User: The target is a DUF4304 domain-containing protein from Ignavibacteriota.

Target sequence: MTPSDFSVTFSDILEHEFFYHELPEHLKEDFYAQNVSISLNFNFGWHVNDSLFGVKTSIAYRYPSEQGWFQMLAYESSTVYKVDNLLDYLTIMGDKSFDMQEDLLHHILQLTTSTARGILSVKTAGTPLAKIYLPVITTIEFIAPEGAPSEQQVQEEVVVSDALVQVSE

Starting antibody Fv, numbered sequentially along its heavy (H:) and light (L:) chains: VH: QVKLVQSGAEVKKPGASVKVSCKASGYSISNDGTAWVRQAPGQGLEWIGEINLNEDEINYAQKFQGRATMTADTSTSTVYMELSSLRSEDTAVYYCARRDWLTYDLDVWGQGTTVTVSS VL: DIQMTQSPSSLSASVGDRVTITCQASQDIRNNLNWYQQKPGKAPKLLIYYANRLQSGVPSRFSGSGSGTDYTFTISSLQPEDIATYYCQQSRRYPLTFGGGTKVEIK

Predicted starting complex, target first:
Amino acid sequence: MTPSDFSVTFSDILEHEFFYHELPEHLKEDFYAQNVSISLNFNFGWHVNDSLFGVKTSIAYRYPSEQGWFQMLAYESSTVYKVDNLLDYLTIMGDKSFDMQEDLLHHILQLTTSTARGILSVKTAGTPLAKIYLPVITTIEFIAPEGAPSEQQVQEEVVVSDALVQVSE
Amino acid sequence: QVKLVQSGAEVKKPGASVKVSCKASGYSISNDGTAWVRQAPGQGLEWIGEINLNEDEINYAQKFQGRATMTADTSTSTVYMELSSLRSEDTAVYYCARRDWLTYDLDVWGQGTTVTVSS
Amino acid sequence: DIQMTQSPSSLSASVGDRVTITCQASQDIRNNLNWYQQKPGKAPKLLIYYANRLQSGVPSRFSGSGSGTDYTFTISSLQPEDIATYYCQQSRRYPLTFGGGTKVEIK
Repeated sequence: MTPSDFSVTFSDILEHEFFYHELPEHLKEDFYAQNVSISLNFNFGWHVNDSLFGVKTSIAYRYPSEQGWFQMLAYESSTVYKVDNLLDYLTIMGDKSFDMQEDLLHHILQLTTSTARGILSVKTAGTPLAKIYLPVITTIEFIAPEGAPSEQQVQEEVVVSDALVQVSE
Repeated sequence: QVKLVQSGAEVKKPGASVKVSCKASGYSISNDGTAWVRQAPGQGLEWIGEINLNEDEINYAQKFQGRATMTADTSTSTVYMELSSLRSEDTAVYYCARRDWLTYDLDVWGQGTTVTVSS
Repeated sequence: DIQMTQSPSSLSASVGDRVTITCQASQDIRNNLNWYQQKPGKAPKLLIYYANRLQSGVPSRFSGSGSGTDYTFTISSLQPEDIATYYCQQSRRYPLTFGGGTKVEIK
């Protein structure tokens, strides 16, 4: 609605965890890419005196098995942004709670997800996951001011603490 | 502006306990972890543990498990580390430090609290 | 526990010399490696995080490099104010562990 004049630059991109595990043999032969479940979770932090806003992103790729879910991939990273005049867009509402202008938050999450998508495309080259990309974020369900933690790994549309399973065509 | 201020020096007898405070200003102790690190005279740095209110986690090095207790009071922006059953080997300078939960480094340190354990 | 082996334990160099300190982890720490400077009677000070990122306000003569298990800290041109003990520290896995330290002196 209101034109956004925010200025965002990358301060850091840090990788904290990565693994990839091949499927068991009996699942490999019947591998079906559309059965892969992607979990995408974001956690946020800030250092307002430095105009820094950060996103810790946790990603998992899982495949169904008779005993539940087999975790094929895990990835954790921090993406830190410098946001000029951060407090024009960010309201801190409690110890872990914040409200942010929707356009800025959407922009940051798209940048964060696009960065992770690029990194994972390189890391999964030559594996069955090679063309199974992180989804494009279409809806931000929330960053709830009360810190409503939807840490459930769902295979629906991408939301904070929830992930949609979208198989790249 | 970001600053950690610790309580003053302590002299204790073996078997006693000590509780060191670490008051933060310029940031919320709920957003980053607080680590405790000690340094015996003439020796290197030794990690004791971390209280991370962002993730509701407390982690201790195995050597201190059962003797160290970390707590926090968010209303006063203060973290505490209590070490019980003191021995002469616990004589050290005790530091608190902020652990940035995004970058995982110890970027702000308190001035240190000297704890002396002697009979 | 991830063991950190730092070498040398001490060194002496002239002003303007290039100084190199190494740190080896007992397992891959994926660049989650920090370097601290500690002057006598003072708290440690963060110089480098994530193996090679310079902390704000730290002079550019300090640098870090490495990956996996092997990491290097370099002072490109040693200055008198760099007399200190330097520590590496891994931050990938609890318990967080420090190297044994390197005492740097001017000869």

Advisor: Every structure and every effect on binding here comes from computational prediction, not from measurement.

User: What does H:N31F/L:N32S do, in CDR-H1 and CDR-L1?

Advisor: The pair is predicted to be neutral, so the starting design remains the baseline. H:Asn31 rests against the target's Trp46, whereas H:Phe31 lies against its Gly45. L:Asn32 hydrogen-bonds to target His16, but the shorter serine finds no lasting partner. The mutations could each matter little, or they could offset one another.

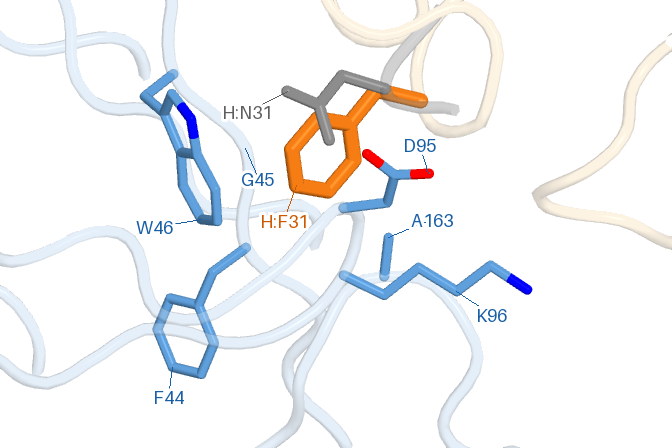
H:N31F, with the old side chain gray, the new one orange, and target residues including Gly45, Trp46 and Asp95 blue. Here and below, any dashes link polar atoms that lie close in one sampled model; only those that persist from model to model count as bonds in the text.

User: And L:N32Q alone?

Advisor: It comes out ahead in the prediction and becomes the baseline. Glutamine keeps the amide on a longer side chain and hydrogen-bonds to the backbone of target His16, so the extra reach may suit this spot. L:Arg92 also bonds to that backbone and H:Arg98 meets target His47, while L:Arg30 leaves target Phe18.

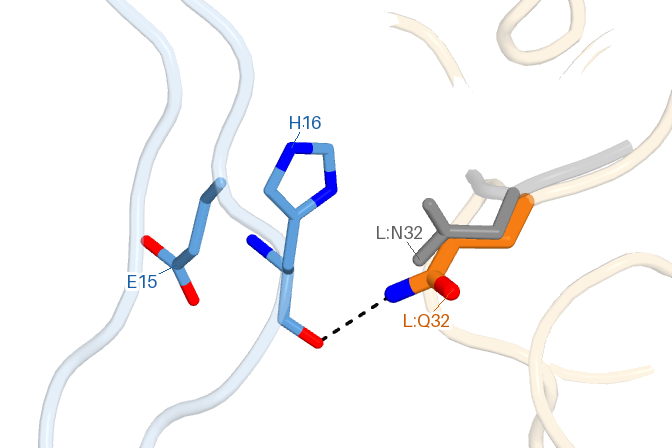
L:N32Q beside the target's Glu15 and His16.

User: What about H:N54R/H:Y104H/L:R30M, across CDR-H2, CDR-H3 and CDR-L1?

Advisor: The modelled interface improves, and all three are carried forward. H:Asn54 only grazes target Lys96, whereas arginine reaches the backbone of target Phe44 with a hydrogen bond. H:His104 keeps the tyrosine's contact with target His16 and its bond to Lys56, but drops the bond to Glu76.

L:Met30 gives up a salt bridge to target Glu15 and lies along Glu15 and Glu17 instead. It also removes a positive charge near target Lys123, which may relieve repulsion. No single mutation can take the credit.

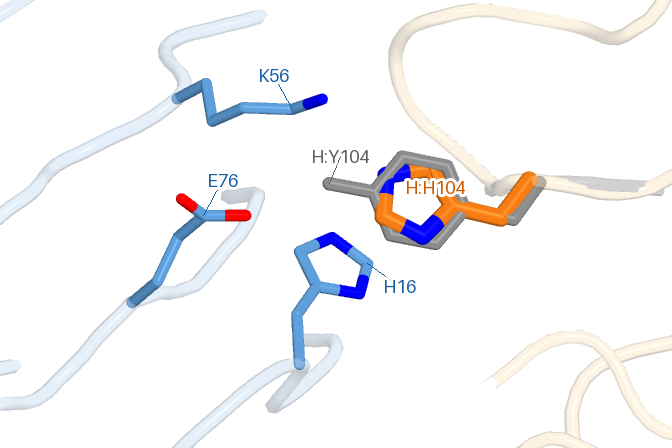
H:Y104H with the target's His16, Lys56 and Glu76.

User: How does L:R93Q fare in CDR-L3?

Advisor: It ranks about level with the baseline and is not kept. The arginine's salt bridge to target Glu17 disappears, and glutamine makes no persistent contact. Neighbouring L:Arg92 also pairs with Glu17, which may explain why the loss is tolerated.

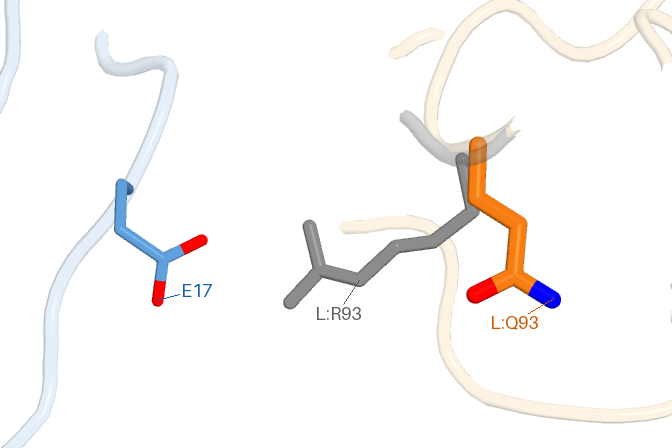
L:R93Q near the target's Glu17.

User: What happens with H:D32H/H:W101Y, in CDR-H1 and CDR-H3?

Advisor: This design is predicted to bind more tightly and becomes the baseline. H:Asp32 has no stable contact going into this step, and histidine only brushes target His47. H:Tyr101 sits against the target's Asn43 and Lys56 as tryptophan does, with its backbone still bonded to Lys56, but no longer covers Phe44 and Gly45. A smaller aromatic ring appears sufficient, though the contacts explain neither the gain nor which mutation supplies it.

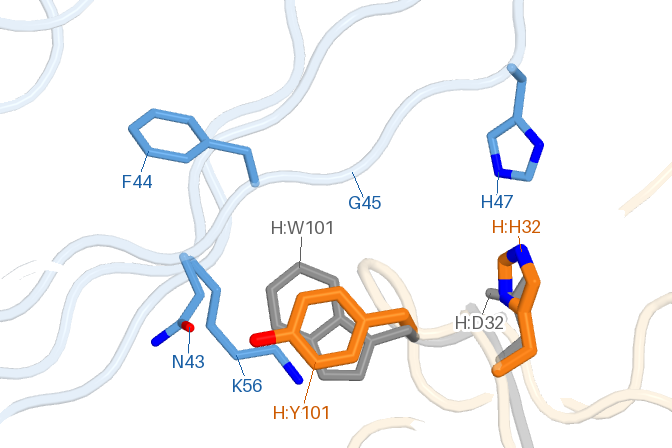
H:D32H/H:W101Y with the target's Asn43, Phe44, Gly45, His47 and Lys56.

User: What does H:N31Q do in CDR-H1?

Advisor: The prediction is essentially unchanged, so asparagine stays. Both amides hydrogen-bond to the backbone of target Asp95. The longer glutamine also leans on target Trp46, with no evident benefit.

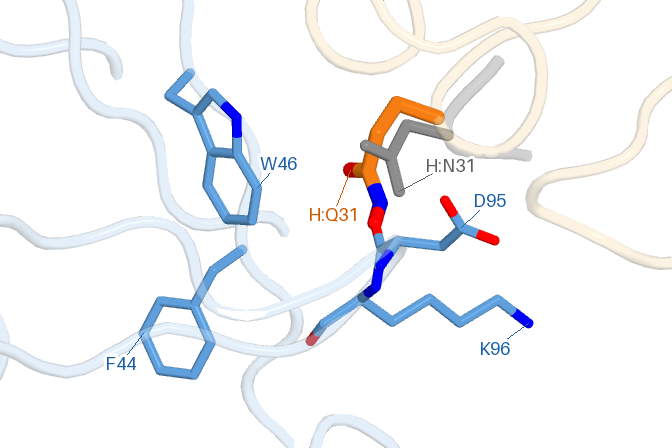
H:N31Q among the target's Phe44, Trp46, Asp95 and Lys96.

User: And H:Y101W/H:H104R/L:Q32S, in CDR-H3 and CDR-L1?

Advisor: The modelled interface deteriorates sharply, and the baseline stands. H:Trp101 regains the target's Phe44 and Gly45 but lacks the backbone bond to Lys56. H:Arg104 forms a salt bridge with target Glu76, yet replaces histidine's hydrogen bond to Lys56 with a positive charge beside that lysine. L:Ser32 loses glutamine's hold on target His16 and only skims Glu15.

Charge repulsion and the lost hydrogen bonds are plausible causes. Tryptophan is present in earlier baselines, so it seems unlikely to account for the whole drop, but this step does not separate the mutations.

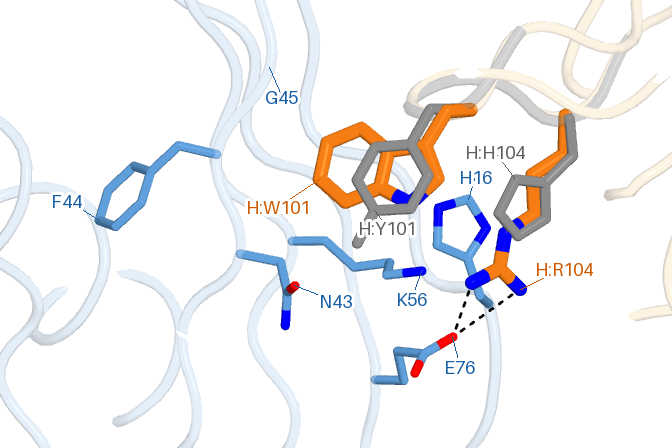
H:Y101W/H:H104R with target residues including His16, Asn43, Lys56 and Glu76.

User: What about H:L102V in CDR-H3?

Advisor: It is predicted to bind much more weakly, so leucine stays. Both residues use their backbone to bond to the target's His16 and Ser78, and both cover its Gly45 and Gly54. Valine, however, falls short of target Val80, and L:Arg92 loses its bond to the His16 backbone. Glycines leave room on a strand's surface, and leucine probably fills that space better than the shorter, beta-branched valine.

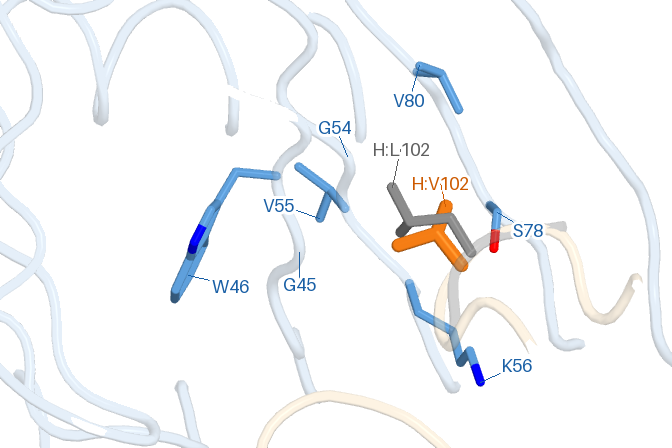
H:L102V with target residues including Gly45, Gly54, Ser78 and Val80.

User: How does H:R98Y do, at the base of CDR-H3?

Advisor: It ranks lower and is dropped. Arginine and tyrosine each make only marginal contact with target His47, so the contacts do not explain the result. An effect on the loop's shape is possible.

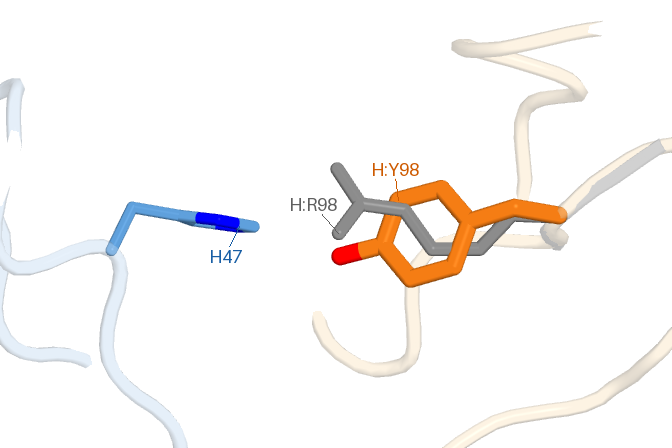
H:R98Y near the target's His47.

User: And H:D100Y, further along that loop?

Advisor: The mutation is predicted to be deleterious, and aspartate is retained. Its hydrogen bond to target His47 gives way to one between tyrosine and the backbone of target Trp46. Meanwhile, H:Leu102 slips off target Val80, and L:Tyr49 no longer rests against target Asp12. The bulky ring may shift how the binder sits.

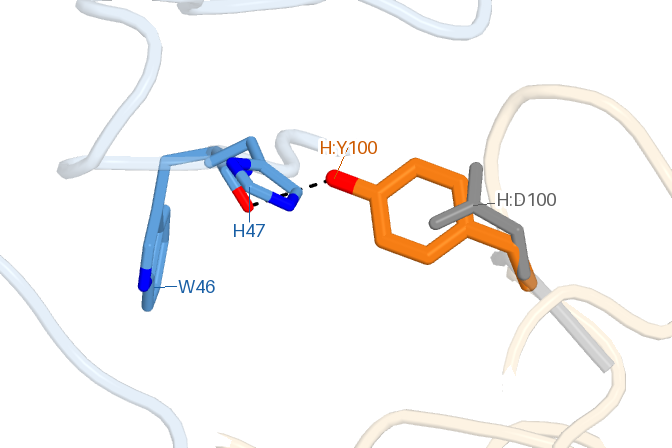
H:D100Y beside the target's Trp46 and His47.

User: What does neighbouring H:Y101E do?

Advisor: It comes out far behind in the prediction and is discarded. Glutamate keeps the backbone bond to target Lys56 and adds a salt bridge to it, but loses the ring's packing against Asn43 and Lys56. Elsewhere, H:Ser28 loses its bond to target Asp95, and H:Arg54 its contact with target Lys96. Complementary charge apparently cannot replace an aromatic surface here.

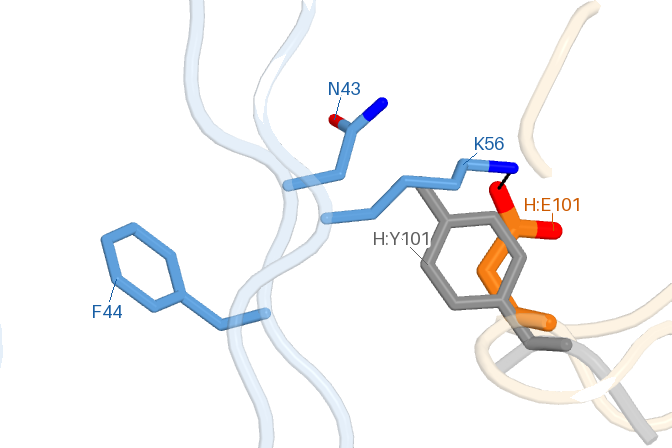
H:Y101E with the target's Asn43, Phe44 and Lys56.

User: What about L:R53H in CDR-L2?

Advisor: It is predicted to be neutral, leaving the baseline as it is. Arginine's salt bridge to target Asp12 is exchanged for histidine lying against target Leu14, and L:Tyr50 gains contact with target His16. The gains may balance the loss.

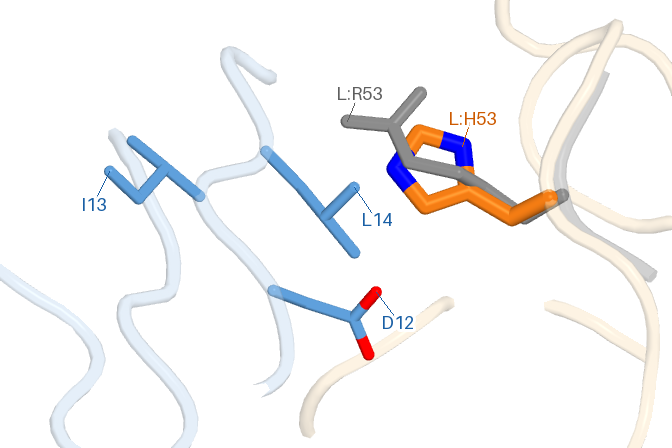
L:R53H with the target's Asp12, Ile13 and Leu14.

User: How does L:Q32H fare in CDR-L1?

Advisor: The modelled interface is about as good as before, and glutamine stays. Histidine still sits against target His16 and hydrogen-bonds to it, adding a bond to the Glu15 backbone, while L:Arg92 loses its bond to the His16 backbone. Either polar side chain seems able to reach this strand.

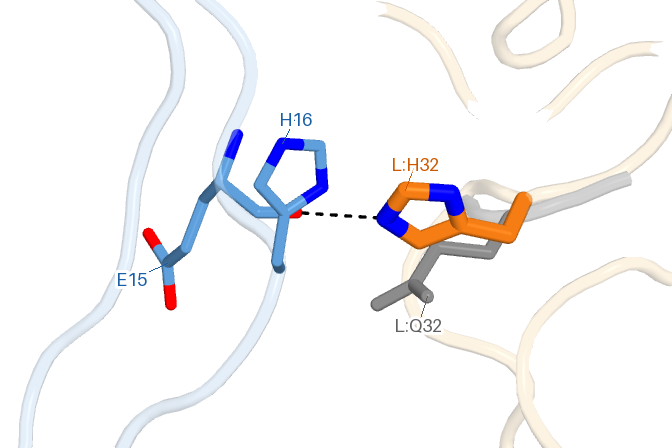
L:Q32H beside the target's Glu15 and His16.

User: And H:H104L/L:M30Y/L:R93G, across CDR-H3, CDR-L1 and CDR-L3?

Advisor: The combination ranks lower and is not adopted. H:Leu104 still touches target His16, but loses histidine's packing and hydrogen bond with Lys56. L:Tyr30 does not keep methionine's contacts with target Glu15 and Glu17, and L:Gly93 forfeits the salt bridge to Glu17. Losing that bridge is tolerated in L:R93Q, which points toward the other mutations, although glycine's flexibility could also matter.

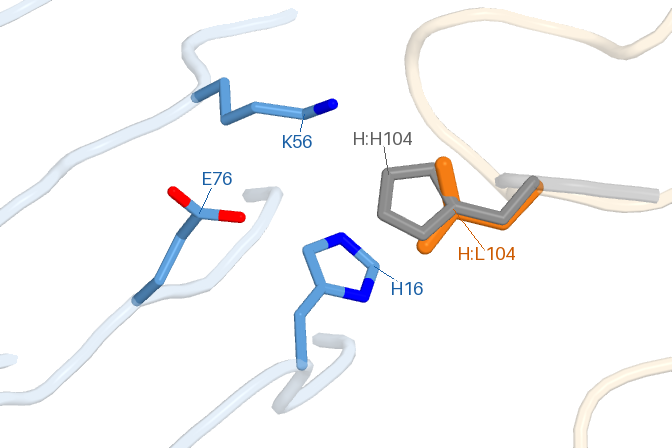
H:H104L with the target's His16, Lys56 and Glu76.

User: Which design is best overall?

Advisor: The one carrying H:D32H/H:N54R/H:W101Y/H:Y104H/L:R30M/L:N32Q. It ranks far higher than the starting design, and its interface is predicted with confidence.

Final sequence: VH: QVKLVQSGAEVKKPGASVKVSCKASGYSISNHGTAWVRQAPGQGLEWIGEINLREDEINYAQKFQGRATMTADTSTSTVYMELSSLRSEDTAVYYCARRDYLTHDLDVWGQGTTVTVSS VL: DIQMTQSPSSLSASVGDRVTITCQASQDIMNQLNWYQQKPGKAPKLLIYYANRLQSGVPSRFSGSGSGTDYTFTISSLQPEDIATYYCQQSRRYPLTFGGGTKVEIK

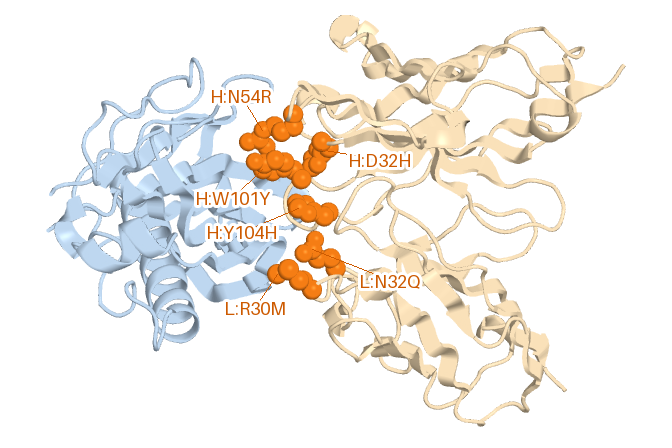
The whole final complex, with the target pale blue, the binder pale orange, and side chains that differ from the start as orange spheres.

User: What does this target want from a binder?

Advisor: The predictions favor an interface centred on CDR-H3 lying across the target's strands. The clearest preferences are H:Leu102, reaching over target Gly45 and Gly54 to Val80, and an aromatic ring such as H:Tyr101 against target Asn43 and Lys56. Small, polar H:Asp100 suits target His47. H:His104 appears to suit target His16 and Lys56, though that evidence comes only from combined mutations.

On the light chain, they favor a hydrogen-bonding side chain with enough reach for target His16, either L:Gln32 or L:His32. L:Met30 beside target Glu15 and Glu17, and H:Arg54 paired with target Asp162, belong to the best design without being tested alone. H:Asn31, L:Arg53 and L:Arg93 each tolerate a polar replacement.

The predictions argue against shortening H:Leu102, trading the ring of H:Tyr101 for a negative charge, or putting tyrosine in place of H:Arg98 or H:Asp100. More tentatively, they also disfavor a positive charge beside the target's Lys56.